Researcher: How does a binder cover exposed hydrophobic side chains when acidic and polar groups lie right beside them? That is the problem at this site on a nucleotidyltransferase domain-containing protein from Mucilaginibacter.

The target sequence: MITAFNLIRETLHHNSDITGPISAFAFGSATRPDTKPNDMDLLIVYHEAWQPELIRQLLRDIHLPIHLIFMLPDEQIETNFIALQECIALEF

The starting minibinder, of 93 residues: SPRLERHRKIIYNMLAKVREMLRILRAALGGDEEAKSALENFSDEDLKELLKKAEKLEKMLSKLDDPTDDEFEKALRAFLRFMRTFREKREKQ

The two are predicted to dock like this:
């Protein structure tokens, strides 16, 4: 699933001037090497209320279905989601 | 399974947070001065609304012993929605 993650990274990078600061992470079956996933699980850690809808719009046209979870930094800390879901950061 | 165990841990963390918030909300509505001071930005109507929502969420989370993936996601989204509601009401002052 490296190609789909690269497309997501490039889309977020290309539009970073309008998204504002965010952090993106992959999790679920798509992060495992020998899987053929039907969808992508993506966590976005965001900071402003307007960011989730913009991110949804930017990623809408990617051909593989993207299952988006949005968290504020405090929500990620309270759940420990990144650690417990073994998320992989998408650097862009 | 490892995935089920990870989901249980996340639900446990969410449940612990909701129970902490319930304790504070109940103390404030019951007259505890420290809790009332910590929540002084909220009207009594807001506190009662938040208490009702937190109790419903706690009941839902406490029933999830073996969540399916769909049940886990529903619980996660309900928790995140509750936390957003709480923050928005706190920041209106």
């Amino acid at each position: 699933m490296i190609t789909a993650f690269n497309l997501i990274r490039e889309t977020l990078h290309h539009n970073s001037d309008i998204t504002g600061p965010i952090s993106a992470f992959a999790f679920g079956s798509a992060t495992r090497p020998d899987t053929k996933p039907n969808d992508m699980d993506l966590l976005i850690v965001y900071h402003e209320a307007w960011q989730p809808e913009l991110i949804r719009q930017l990623l809408r046209d990617i051909h593989l279905p993207i299952h988006l979870i949005f968290m504020l930094p405090d929500e990620q800390i309270e759940t420990n989601f990144i650690a417990l879901q073994e998320c992989i950061a998408l650097e862009f | 399974s490892p995935r089920l165990e990870r989901h249980r841990k996340i639900i446990y963390n969410m449940l612990a947070k909701v129970r902490e918030m319930l304790r504070i909300l109940r103390a404030a509505l019951g007259g505890d001065e420290e809790a009332k001071s910590a929540l002084e930005n909220f009207s009594d109507e807001d506190l009662k609304e938040l208490l009702k929502k937190a109790e419903k969420l706690e009941k839902m989370l406490s029933k999830l012993d073996d969540p399916t993936d769909d049940e886990f996601e529903k619980a996660l989204r309900a928790f995140l929605r509750f936390m957003r509601t709480f923050r928005e009401k706190r920041e209106k002052q």

Modeller: Its first and fourth helices face the site, meeting the target's nonpolar Ile69, Met71, Phe81 and Leu84, along with Thr79 and the acidic Glu75 and Glu78. Every structure and outcome here is a computed prediction, with nothing measured.

Researcher: What does Phe42Met do in the binder?

Modeller: Phe42 sits in a loop, without lasting target contact. The calculation favors the mutant, which becomes the parent sequence. Met42 also stays off the target, so the contacts don't explain the gain.

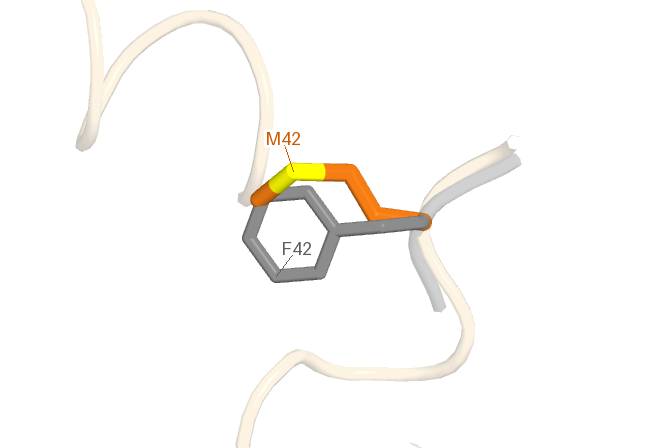
Phe42Met, with the old side chain gray and the new one orange; target residues, blue in other close-ups, are too distant to appear. The close-ups each come from a single predicted structure, whose polar contacts are dashed; the text counts only contacts that most of the models share.

Researcher: And Arg87Gln, in the fourth helix?

Modeller: Arg87 rests against target Leu72 and forms a salt bridge with target Glu75. The modelled interface deteriorates, so arginine stays. Glutamine holds neither contact, probably because it is shorter and uncharged.

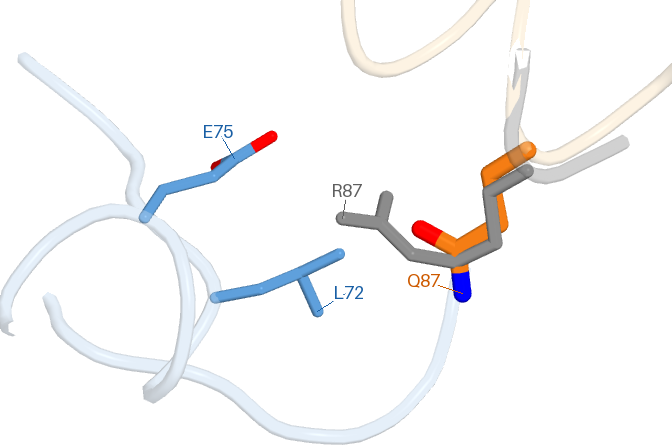
Arg87Gln beside target Leu72 and Glu75.

Researcher: What about Arg6Ala/Leu80Lys?

Modeller: Arg6, in the first helix, lies near target Arg32, touches Leu84 and Glu86, and hydrogen-bonds to the Leu84 backbone. Binder Leu80, in the fourth, contacts target Met71 and Glu75. The pair is strongly disfavored, and no reliable binding arrangement emerges. Burying lysine's charge may be costly, but either mutation could be responsible.

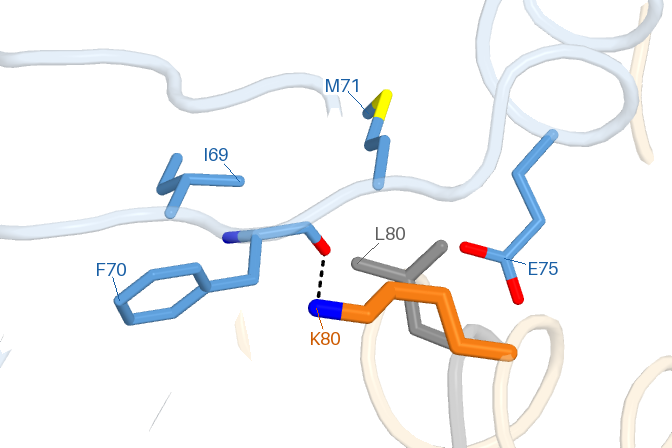
Leu80Lys with target Ile69, Phe70, Met71 and Glu75.

Researcher: How does Arg6Glu/Ile10Leu fare?

Modeller: Arg6 leans on target Leu84 and Glu86, while binder Ile10, a turn along, nestles against target Phe81, Leu84 and Gln85. These mutations are predicted to destabilize the complex greatly, leaving the binder's placement uncertain. Charge reversal and altered branching are both plausible causes.

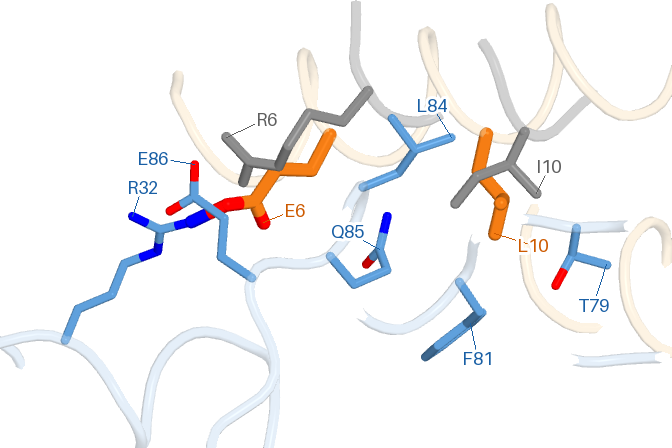
Arg6Glu/Ile10Leu with target Arg32, Phe81, Leu84, Gln85 and Glu86.

Researcher: And Phe79Leu alone?

Modeller: Phe79, on the fourth helix, lies against target Thr79. The modelled interface deteriorates sharply, with no dependable pose to inspect. Leucine is still hydrophobic, so the ring's size or flat shape probably matters.

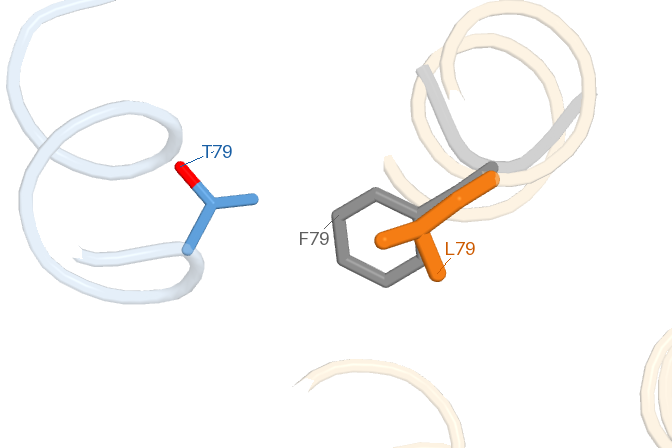
Phe79Leu next to target Thr79.

Researcher: What happens with Arg77Ile/Arg87Met?

Modeller: Arg77, also on the fourth helix, hydrogen-bonds to the backbone of target Leu68; binder Arg87 meets target Leu72 and Glu75. The calculation heavily disfavors this mutant and cannot place it reliably. Neither replacement can supply arginine's polar bonds, which may explain the loss, though their shares are unknown.

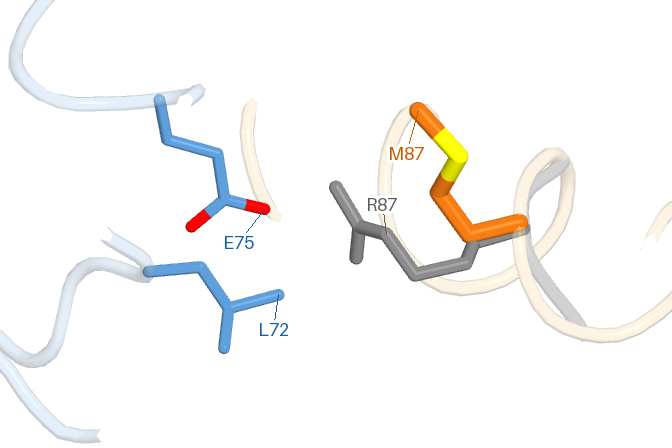
Arg87Met, laid onto the earlier design's pose, with target Leu72 and Glu75.

Researcher: What about Met83Arg?

Modeller: Met83, on the same helix, only grazes target Glu75. The mutation is predicted to stabilize the complex and joins the parent sequence. Arg83 lies along Glu75 and forms a salt bridge with target Glu78, although binder Arg87 loses its bridge to Glu75. A long, positive side chain seems to suit this acidic patch.

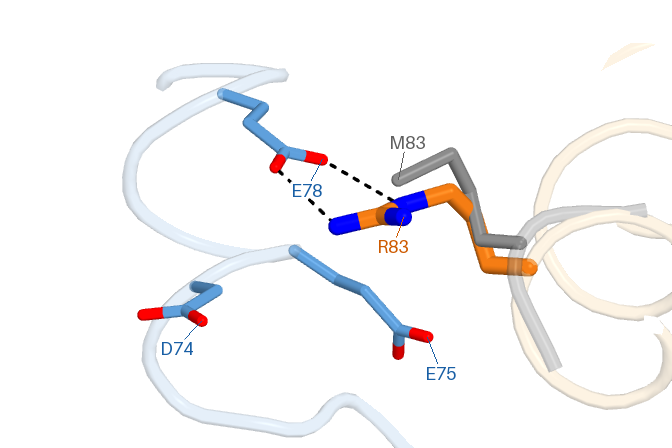
Met83Arg with target Asp74, Glu75 and Glu78.

Researcher: On that background, what does Arg87Val do?

Modeller: Arg87 now just rests on target Leu72. Valine is strongly disfavored. It makes no persistent target contact, and gains elsewhere fail to compensate: binder His7 bonds to target Gln85, binder Arg83 packs against target Glu78, and binder Arg84 pairs with target Glu75. As with glutamine, insufficient reach may be the trouble, and valine also suits helices poorly.

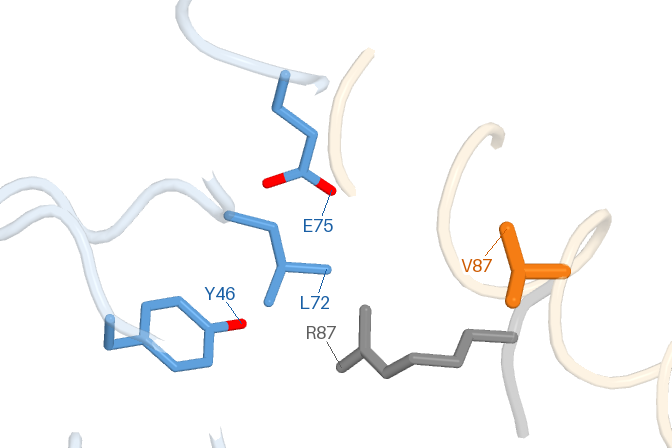
Arg87Val with target Tyr46, Leu72 and Glu75.

Researcher: And Leu80Val?

Modeller: Leu80 sits against target Met71 and Glu75. The modelled interface deteriorates badly. Valine merely brushes target Phe70 and Glu75, though binder Arg87 regains its salt bridge to Glu75. The shorter side chain probably leaves this space underfilled.

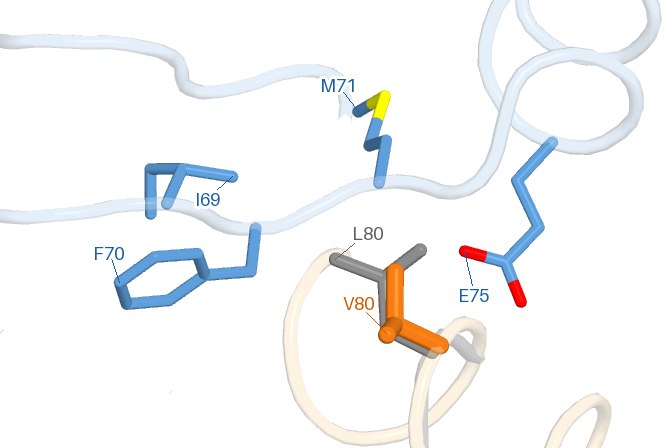
Leu80Val with target Ile69, Phe70, Met71 and Glu75.

Researcher: How about Leu76Gln?

Modeller: From the fourth helix, Leu76 contacts the target's Ile69, Met71 and Phe81. Glutamine is predicted to destabilize the complex severely. No trustworthy pose results, but an amide in that hydrophobic cluster would likely shed water without finding new hydrogen bonds.

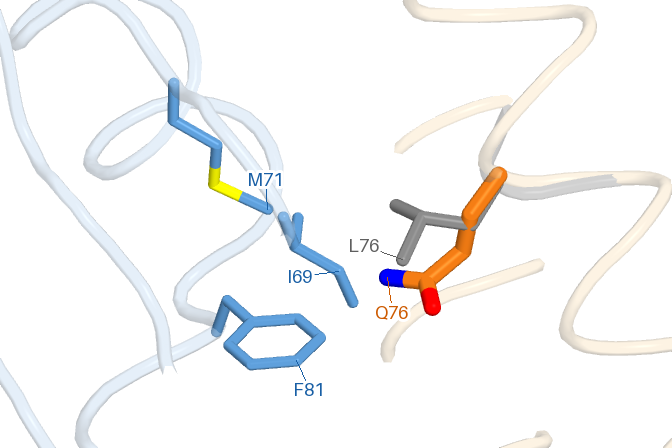
Leu76Gln, overlaid on the earlier design's pose, with target Ile69, Met71 and Phe81.

Researcher: What does Phe79Met give?

Modeller: It removes the ring lying on target Thr79. The calculation strongly disfavors it, and the binding geometry is unresolved. Together with the leucine result, this suggests that hydrophobicity alone cannot replace phenylalanine here.

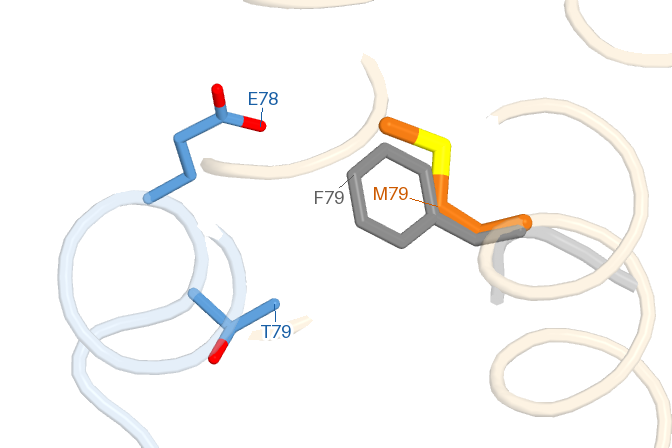
Phe79Met beside target Glu78 and Thr79.

Researcher: And Arg6Gln?

Modeller: Arg6 touches target Leu84 and bonds to its backbone, close to the similarly charged target Arg32. The modelled interface is essentially unchanged, and the parent sequence keeps arginine. Glutamine preserves both Leu84 contacts, so the positive charge appears dispensable.

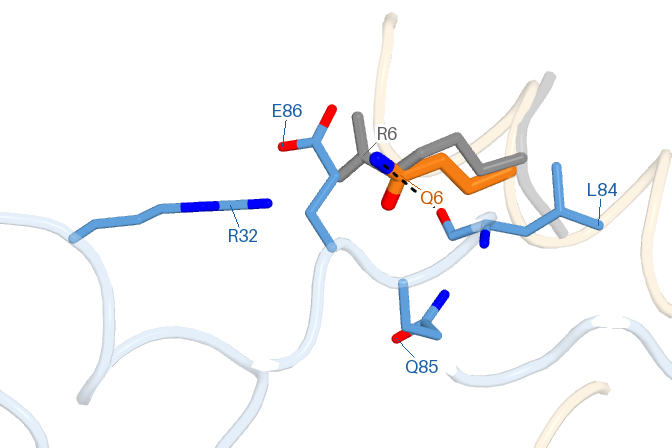
Arg6Gln with target Arg32, Leu84, Gln85 and Glu86.

Researcher: What about Leu76Trp/Arg84Trp?

Modeller: Leu76 meets target Ile69, Met71 and Phe81, while binder Arg84, two turns along, hydrogen-bonds to target Tyr46. A large destabilization is predicted, with no credible docking arrangement. Tryptophan may crowd the hydrophobic cluster, or the Tyr46 bond may be missed; the pair cannot distinguish these.

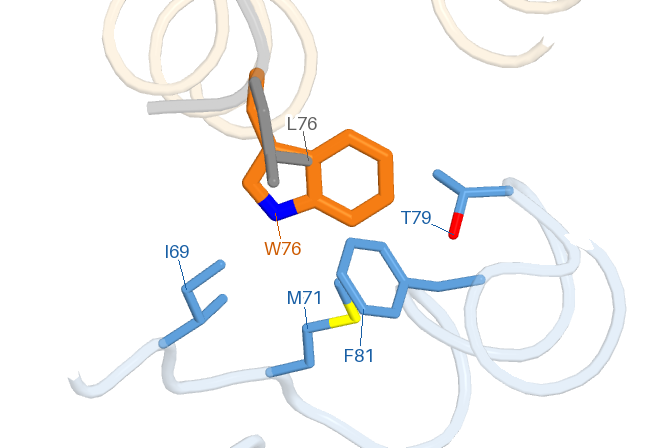
Leu76Trp with target Ile69, Met71, Thr79 and Phe81.

Researcher: And Arg3Lys/Phe72Tyr?

Modeller: Arg3, in the first helix, has no stable target contact, and Phe72, in the fourth, only skims target Phe81 and Gln85. The modelled interface improves, and both mutations enter the parent sequence. Lys3 makes no lasting contact either, whereas Tyr72 hydrogen-bonds to target Gln85. The added hydroxyl is a plausible contributor, but neither mutation is assessed alone.

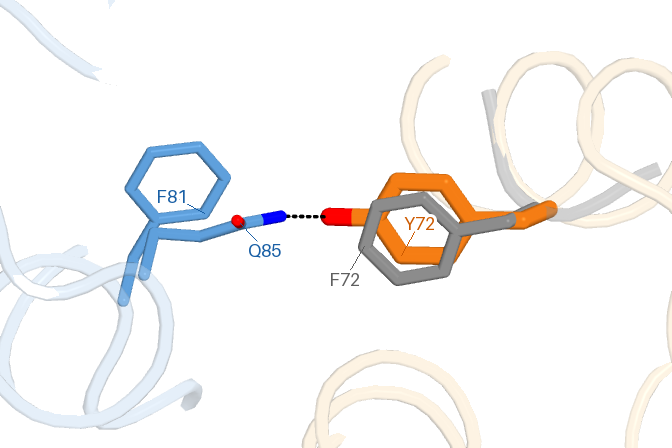
Phe72Tyr beside target Phe81 and Gln85.

Researcher: What does Arg6Glu do by itself?

Modeller: Here Arg6 rests on target Leu84, still near Arg32. The mutant is heavily disfavored by the calculation. Glu6 loses the Leu84 contact and sits close to target Glu86. Since neutral glutamine is tolerated, repulsion between the carboxylates is a likely cause.

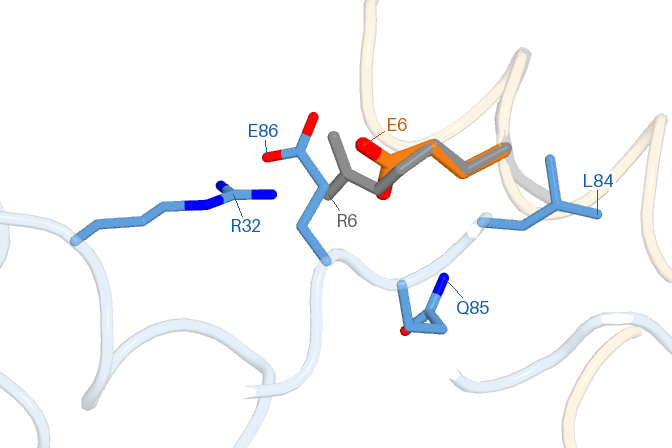
Arg6Glu with target Arg32, Leu84, Gln85 and Glu86.

Researcher: How does Asn13Trp/Leu80Phe fare?

Modeller: Asn13, in the first helix, touches target Thr79 and hydrogen-bonds to its backbone; binder Leu80 contacts target Met71 and Glu75. The modelled interface deteriorates greatly, and new contacts cannot be assigned with confidence. Either larger side chain could hold the helices away from the target.

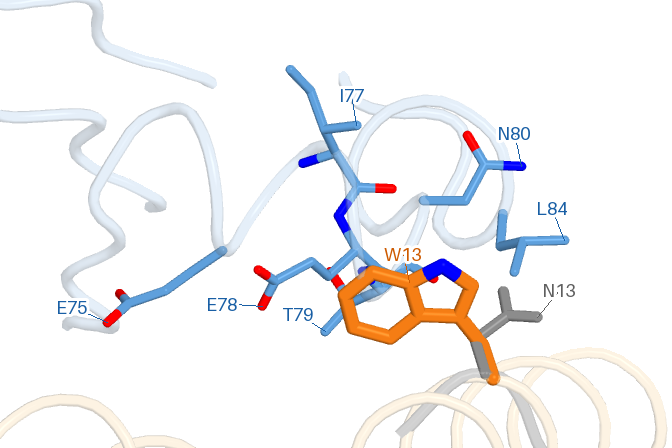
Asn13Trp, superimposed on the earlier design's pose, with target residues including Glu78, Thr79 and Asn80.

Researcher: And Arg6Val/Leu76Phe?

Modeller: Arg6 lies against target Leu84, and binder Leu76 against target Ile69 and Phe81. This pair is predicted to destabilize the complex greatly and yields no settled pose. Valine may fall short of Leu84, or phenylalanine may fit the cluster poorly.

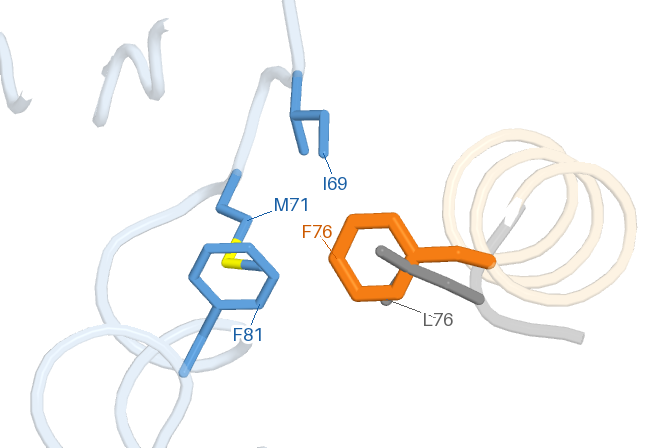
Leu76Phe with target Ile69, Met71 and Phe81.

Researcher: Which design comes out best overall?

Modeller: The one carrying Arg3Lys/Phe42Met/Phe72Tyr/Met83Arg. The calculation favors it over the start by a wide margin and models its interface with confidence.

Its sequence: SPKLERHRKIIYNMLAKVREMLRILRAALGGDEEAKSALENMSDEDLKELLKKAEKLEKMLSKLDDPTDDEYEKALRAFLRFRRTFREKREKQ

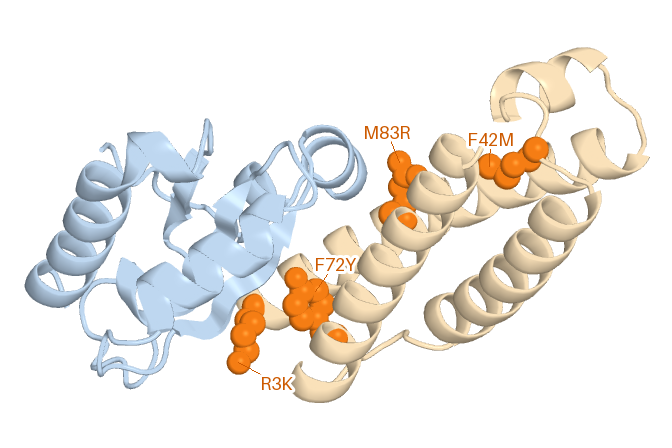
The whole final complex, with the target pale blue, the binder pale orange and the side chains that differ from the start as orange spheres.

Researcher: So what does this target want from a binder?

Modeller: The predictions favor closely fitted hydrophobic side chains on the binder's fourth helix: Leu76 against target Ile69 and Phe81, Phe79 against target Thr79, and Leu80 against target Met71. Single mutations support each. On the first helix, binder Ile10 covers target Phe81 and Leu84, and binder Asn13 bonds to the backbone of target Thr79, though neither is changed alone.

Around that core, they favor long, positive side chains: binder Arg83, which ends up bridging target Asp74 and Glu78, and binder Arg87, which reaches target Leu72. Binder Tyr72 offers target Gln85 a hydrogen bond, with its individual benefit uncertain, and binder position 6 accepts arginine or glutamine.

In the binder, the predictions argue against an acid at 6, a polar amide at 76, leucine or methionine for the ring at 79, and shorter side chains at 80 or 87. Bulky aromatics at 13, 76, 80 or 84 also look unfavorable, though that evidence comes only from paired mutations.